Fitting a small helical binder to a cupin barrel

The outside of a beta barrel poses an awkward chemical problem. Its strands present greasy side chains beside polar and charged ones, so a binder must cover the former without stranding the latter away from water. Our target is a Cupin 2 conserved barrel domain-containing protein from Chloroflexota.

Target sequence: MPKIEYSTRLAYPPTDTRRIDPVESSPDNYKVLLENEHVRMLEMIVPAGGSDNKHSHPDETVYFITGGKTSIVDENGDTMEAELPGGATKWHPAWTHQVTNTGDTEIRAFIVDSKK

The binder is a 94-residue miniprotein with this starting sequence: DYEDFDYDKEELQKIVDEFYENMKRGKSPEERLERGVELIKKVKGKSSEYRPLVRILFLQAYAAYAKEELKIDDEEAEEAFEEVEEKLEEYLEQ

Predicted starting complex, target first:
Amino acid sequence: MPKIEYSTRLAYPPTDTRRIDPVESSPDNYKVLLENEHVRMLEMIVPAGGSDNKHSHPDETVYFITGGKTSIVDENGDTMEAELPGGATKWHPAWTHQVTNTGDTEIRAFIVDSKK
Amino acid sequence: DYEDFDYDKEELQKIVDEFYENMKRGKSPEERLERGVELIKKVKGKSSEYRPLVRILFLQAYAAYAKEELKIDDEEAEEAFEEVEEKLEEYLEQ
């Protein structure tokens, strides 16, 4: 068994206070399906050509029920384009972003937000 | 009142708790995967979307545990997620 060297360290303070709740900022796009001490599970719906508002997720897993084309802008203003099919599963570390559906079909997904 | 997706919230709540317990009590990555497969296979079909939802709940629990226990960075966590997702698909096809 490898040995781990320990040092005395304080726990890090709570992180970014700029978290923006997707259900509050984009109530037309996000619905809570379940929430407990471990996860918050959401359903996301973005109509063709529509967008949500800027919001934050912790570490998240996304399952695309229906896929599509998106343009995503993060909090630094960097833009990412993606096209994913239905059935695709993606994991992403915590971030703040805004999503635009640049396609001609509705995007519907399940999202699982991690709580510690 | 949501017509497009019918799900059992109490069942999902129990499954999430079991997935997280499995991660903490498991003795190996293989044991956690095998137990996760057992739990997923017990879910009876309701809609075509229900089993995928249960699957991603497992994957999120796995990713969360891996980051917490291994203190790995985001890129390593993404790699772990993709690896376990591939193995999970293999087991579920049995």

All structures and effects described here come from a structural model and are plausible but untested predictions.

At the start, the binder's N-terminal loop and helix 1 lie near target L33 and L34, helix 3 crosses the strands bearing target T61 and F110, and helix 4 covers target W91. Each round makes several mutations in the template, the best design so far, and compares the result with it.

Round 1 makes Y2F, F5M, E49L and F81R. Seemingly, the variant's predicted affinity is far below the template's. Binder position 2 loses its hydrogen bond to target E43, M5 trades target L33 and F110 for I65, and L49 keeps the old contacts. F81 lies across target T61, T89, K90 and W91, whereas R81 reaches only W91. Losing that broad cover may contribute, and the template stays.

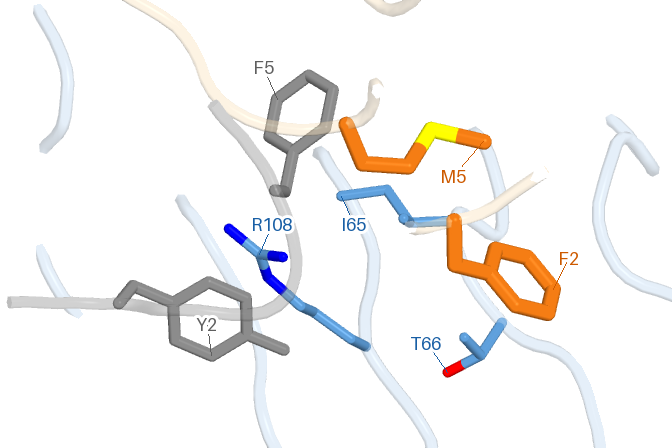
Y2F and F5M near target I65, T66 and R108, with the old binder laid onto the new pose, old side chains gray, new ones orange and target residues blue. Each close-up shows one of several predicted models, with close polar atoms joined by dashes; the text follows the consensus of the predictions, so the two can differ.

In round 2 the binder is changed by Y7H, I56L and L59M. What follows for predicted binding is a large impairment. Y7 rests on target L33 and hydrogen bonds to its backbone, but the smaller histidine does neither. L56 keeps the isoleucine's partners, and M59 only grazes the surface. Binder Q60 also loses its hydrogen bonds to target T61, so the damage may arise at separate anchors.

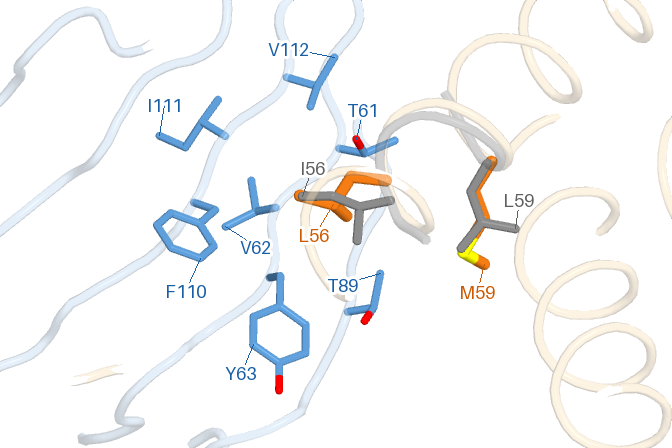
I56L and L59M with target T61, Y63, T89, F110 and V112.

Round 3 brings Y2F, P52I, A64S and L70E, which together probably improve binding. Without its hydroxyl, F2 gives up the hydrogen bond to target E43 and nestles against target D28 through K31, E43 and I45. In helix 3, I52 adds target F110 to its contact with Y63, S64 hydrogen bonds to target S114, and E70 makes no lasting contact. Y2F also belonged to round 1, so its company evidently matters. All four mutations enter the template.

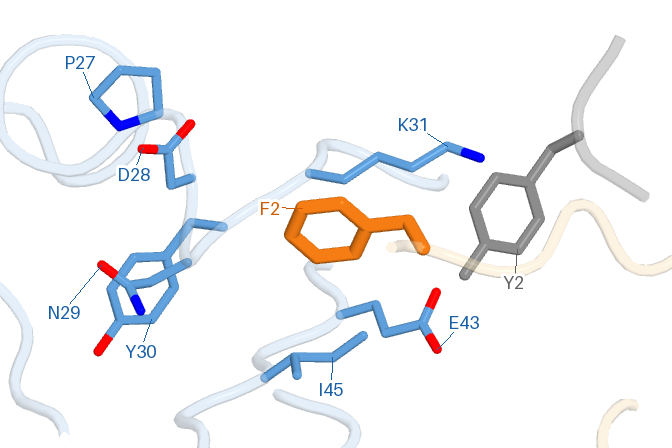
Y2F among target D28, N29, Y30, K31, E43 and I45, with the old binder laid onto the new pose.

If E3D, Y20L, E49Q and E85D are introduced in round 4, the predicted verdict is essentially no change. The shorter acids lose the salt bridge from binder position 3 to target R108 and the hydrogen bond from position 85 to target T89. L20 keeps target H38 but not V39, while Q49 stays on target F110. These polar links seem expendable, although a new backbone hydrogen bond from binder D1 to R108 may compensate. The template stands.

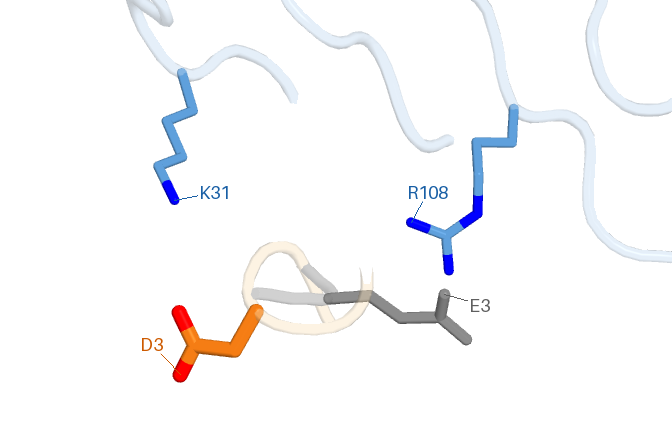
E3D with target K31 and R108.

The round 5 variant, with E49D, L57F, E78S and E85I, is computed to bind about as well as the template and is not kept. D49 falls short of target F110. F57 meets the same target M41 and V112 as leucine, so its extra bulk finds no new partner. In helix 4, S78 still touches target W91, and I85 touches target T89 without the old hydrogen bond.

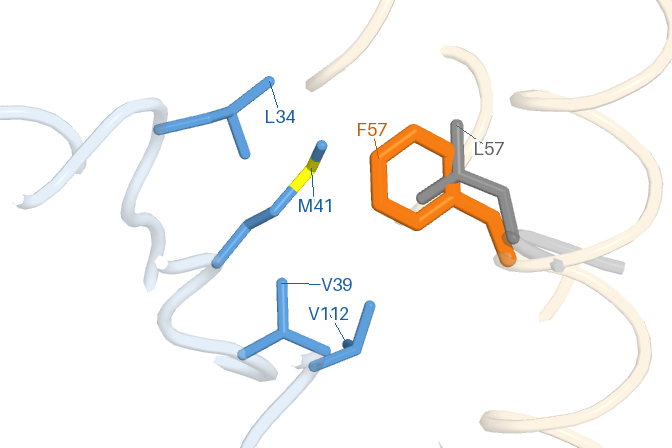
L57F with target L34, V39, M41 and V112.

Round 6 tests L53F, A77T and F81M. Predicted affinity appears lower than the template's. F53 adds target L33 to M41 and F110, and T77 remains on target W91. M81, however, retains only W91 from the phenylalanine's wide footprint. A flexible chain may be a poor substitute for a flat ring here, though the mutations cannot be separated.

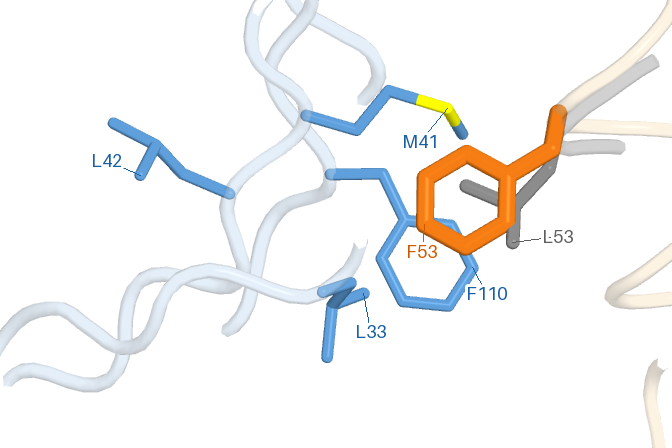
L53F with target L33, M41 and F110.

Round 7 changes the binder by L12I, V16P and L53Y, and the computed consequence is a severe loss of binding. I12 nearly leaves target L34, P16 shifts from target H38 toward N36, and Y53 exchanges target F110 for L34. Proline lacks the amide hydrogen a helix needs and may distort helix 1, while tyrosine brings a hydroxyl into a greasy patch.

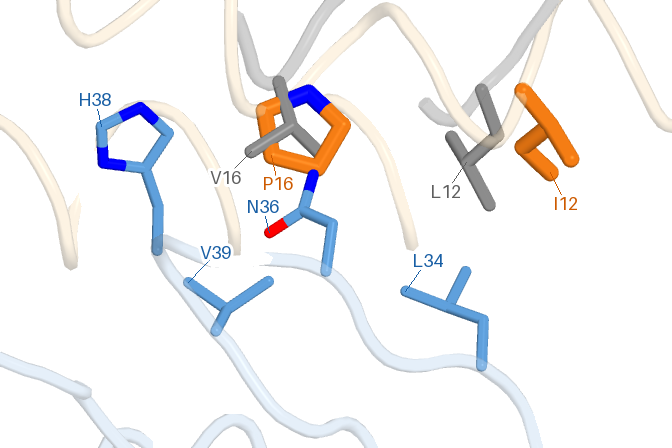
V16P and L12I with target L34, N36, H38 and V39, the old binder laid onto the new pose.

F5L, K44R, F81H and E85L, in round 8, probably make little difference to binding, so the template remains. L5 still covers target L33 and F110, position 44 stays out of contact, and L85 rests on target T89. H81 has a narrower footprint than phenylalanine, but it keeps a ring on target W91 and hydrogen bonds to target T61, which may make up the difference.

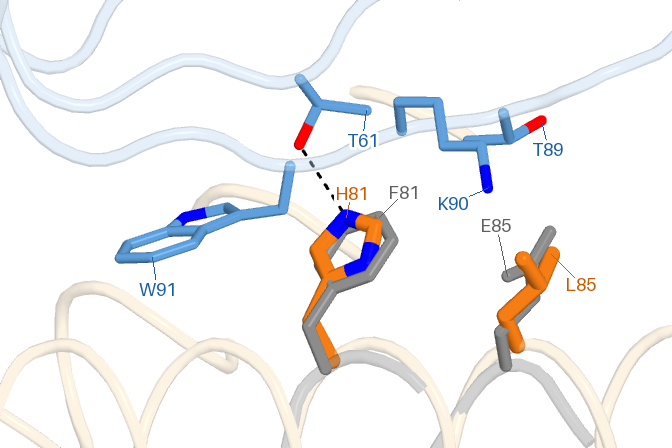
F81H and E85L with target T61, T89, K90 and W91.

If round 9 introduces L57A, K67L and D74S, the expected verdict is about the same binding, and the template is unchanged. A57 hardly reaches target M41 and V112. L67 loses both the lysine's salt bridge to target D59 and its contact with W91, while S74 stays on target P93. A visible contact, then, need not be an essential one.

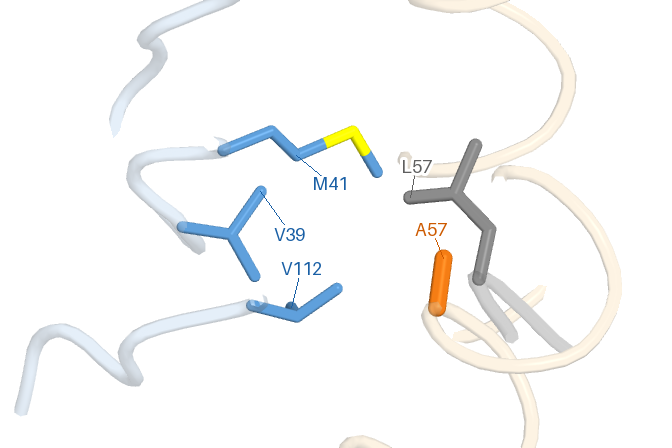
L57A with target V39, M41 and V112.

Round 10 weighs F5D, L59E and E78K against the template. Predicted binding is roughly equivalent, and nothing is adopted. D5 abandons target L33 and F110, E59 still only brushes target T89, and K78 touches target W91 despite the reversed charge. New links may offset the lost ring: the backbone of binder F2 hydrogen bonds to target K31 and E43, and binder E49 pairs with target R108.

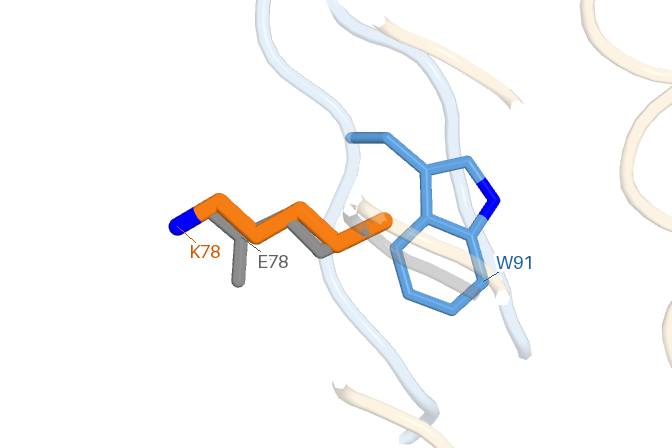
E78K beside target W91.

Round 11 makes L12F, R55T, Q60M and F81L. Seemingly, modelled affinity falls far below the template's. Q60 hydrogen bonds to the backbone of target D59 and T61 and to the T61 side chain. Methionine has no amide, and only a bond from its own backbone to T61 is seen. L81 shrinks to contact with target W91 alone. F12 gains target M41, apparently too little recompense, and position 55 makes no contact.

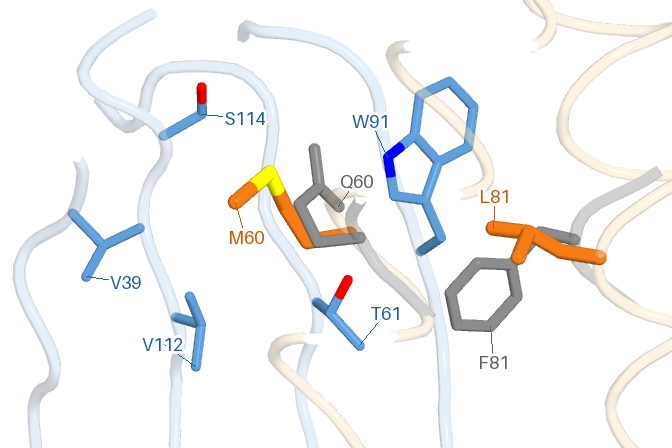
Q60M and F81L with target T61, W91, V112 and S114, the old binder laid onto the new pose.

In round 12 the binder receives E3L, L12K and L53V. What follows is an impairment of predicted binding. L3 swaps the salt bridge with target R108 for contact with F110, and the charged K12 scarcely meets target L34. V53 keeps target M41 and F110, but its neighbors I52 and L57 lose F110 and M41 respectively, suggesting that helix 3 sits less snugly.

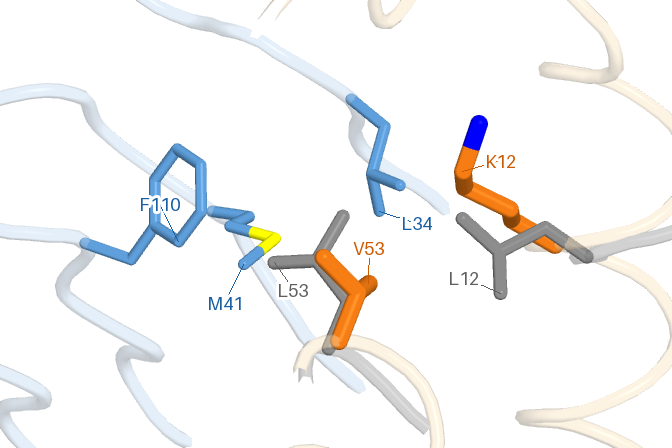
L53V and L12K with target L34, M41 and F110, the old binder laid onto the new pose.

Round 13 combines D1I, I52F and Q60R, which probably impair binding greatly. Position 1 has little contact to lose. F52 keeps target Y63 but leaves F110. R60 still hydrogen bonds to the backbone of target D59 but no longer to T61. Arginine is longer than glutamine and its tip only donates hydrogen bonds, so it plausibly cannot reproduce the amide's network.

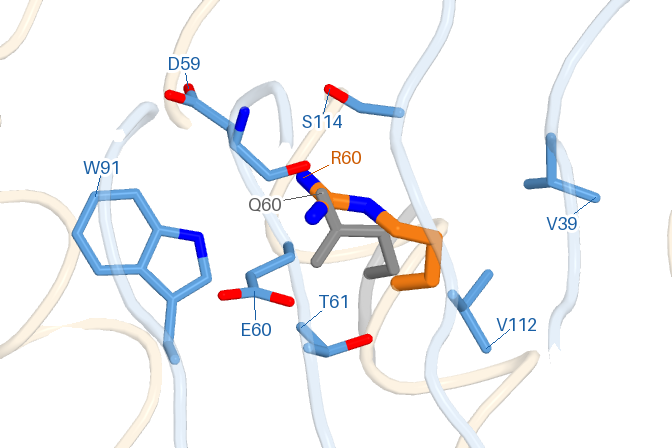
Q60R with target D59, E60, T61, V112 and S114.

If F2Q, E3K, Y20A and D74I are introduced in round 14, the predicted verdict is a large impairment. Q2 loses the whole site occupied by the phenyl ring. K3 puts a positive charge where glutamate pairs with target R108, and it too disengages. A20 keeps only target H38, and I74 stays on target P93. Since other rounds tolerate losing a salt bridge, the missing ring is the stronger suspect.

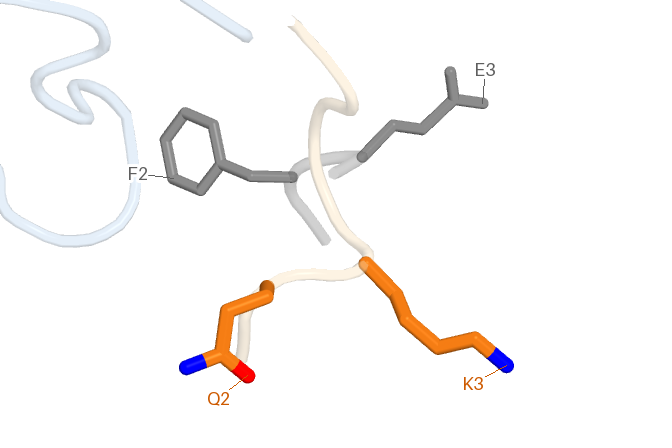
F2Q and E3K, with the old binder laid onto the new pose and no target residue near enough to draw.

The round 15 variant carries F2V, I52M, L57W and A77I, and its computed binding is judged far worse. V2 merely skims target E43 and R108, presumably too small to fill the ring's place. M52, like F52, loses target F110. W57 adds target V39 and I77 stays on target W91, but neither rescues the design.

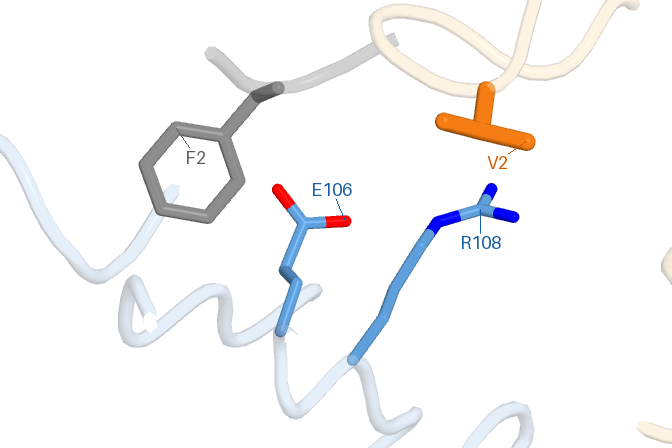
F2V near target E106 and R108, with the old binder laid onto the new pose.

Round 16 tries V16L, L53V, I56L and K67W. Affinity is seemingly lower than the template's in the model. L16 largely leaves target H38 and V39, and W67 keeps target W91 without the salt bridge to D59. V53 holds its partners, but L56 loses target T61 and V112. As in round 12, binder I52 and L57 also shed contacts, hinting that valine is too short at position 53.

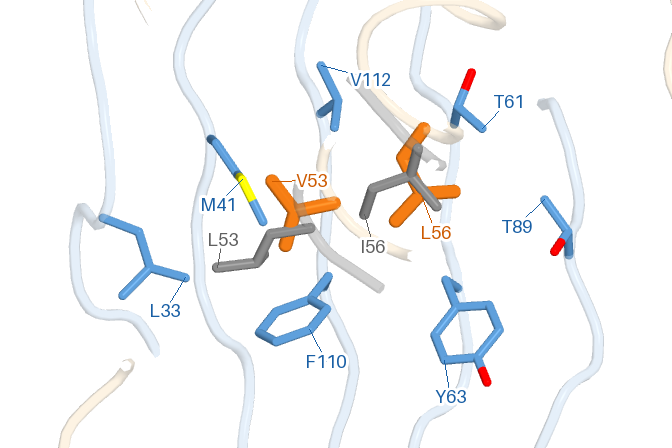
I56L and L53V with target M41, T61, Y63, F110 and V112.

In round 17 the binder is changed by Q13D, E78Q and E85L. What follows for predicted binding is enhancement. D13 keeps a hydrogen bond to target N36 while giving up L34 and the E35 backbone. Q78 gains a hydrogen bond to the backbone of target W91, something its amide can donate and a carboxylate cannot. L85 trades a hydrogen bond for nonpolar contact with target T89. The Q78 bond is a plausible but unisolated cause, and all three mutations join the template.

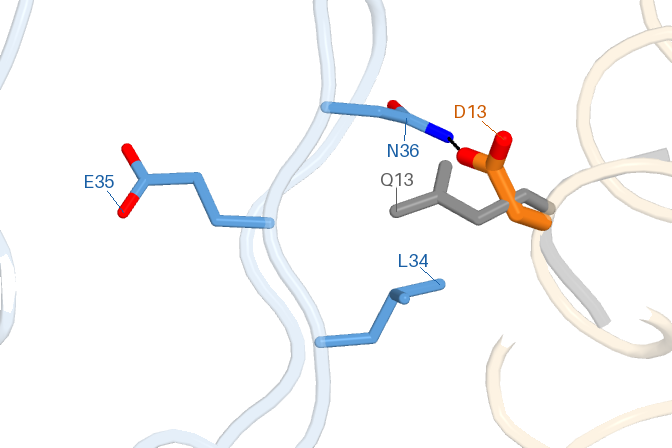
Q13D with target L34, E35 and N36.

Round 18 makes D1S, L57A and A63V, which probably improve binding. S1 only brushes target I45 and E106, and A57 withdraws from target V39 and largely from M41 and V112. V63 meets target W91 as alanine does, perhaps more fully. The contacts do not explain the gain. All three mutations are kept.

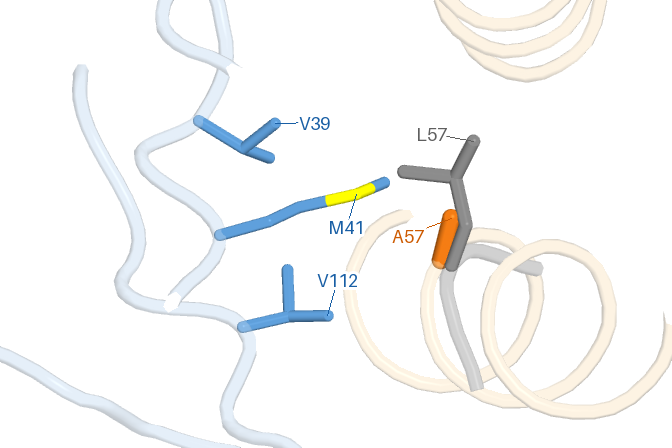
L57A beside target V39, M41 and V112.

The round 18 design is the best overall, with a confidently modelled interface and far better predicted binding than the start. It carries D1S, Y2F, Q13D, P52I, L57A, A63V, A64S, L70E, E78Q and E85L.

Final sequence: SFEDFDYDKEELDKIVDEFYENMKRGKSPEERLERGVELIKKVKGKSSEYRILVRIAFLQAYVSYAKEEEKIDDEEAQEAFEEVLEKLEEYLEQ

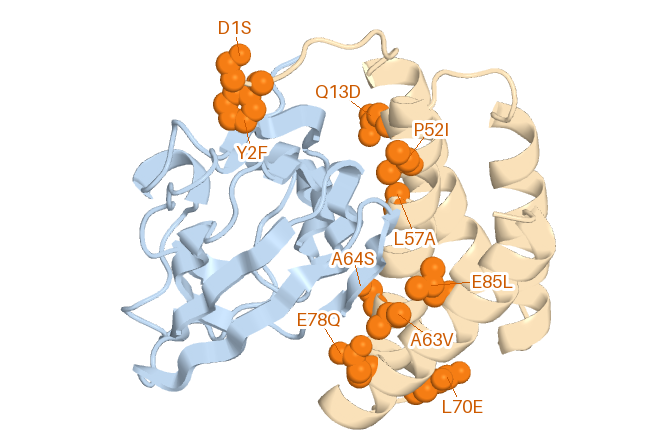
The final complex, with the target pale blue, the binder pale orange and side chains that differ from the start as orange spheres.

What does this target want? The predictions favor a phenyl ring at binder position 2, against target D28 through K31, with Y7 and L12 on target L33 and L34. They favor aliphatic I52, L53 and I56 over the patch formed by target M41, Y63, F110 and V112, and glutamine at binder position 60 to hydrogen bond with target D59 and T61. Beside target W91 they favor a ring at binder position 81. S64 and Q78 add hydrogen bonds to target S114 and the W91 backbone, though neither was tested alone. Binder position 57 needs no bulk, and positions 49 and 85 accept varied side chains.

The predictions argue against small or polar replacements for binder F2, losing the Q60 amide, flexible chains at position 81, resizing L53 and putting proline in helix 1. Each warning rests on combined mutations, so the patterns that recur across rounds deserve the most weight.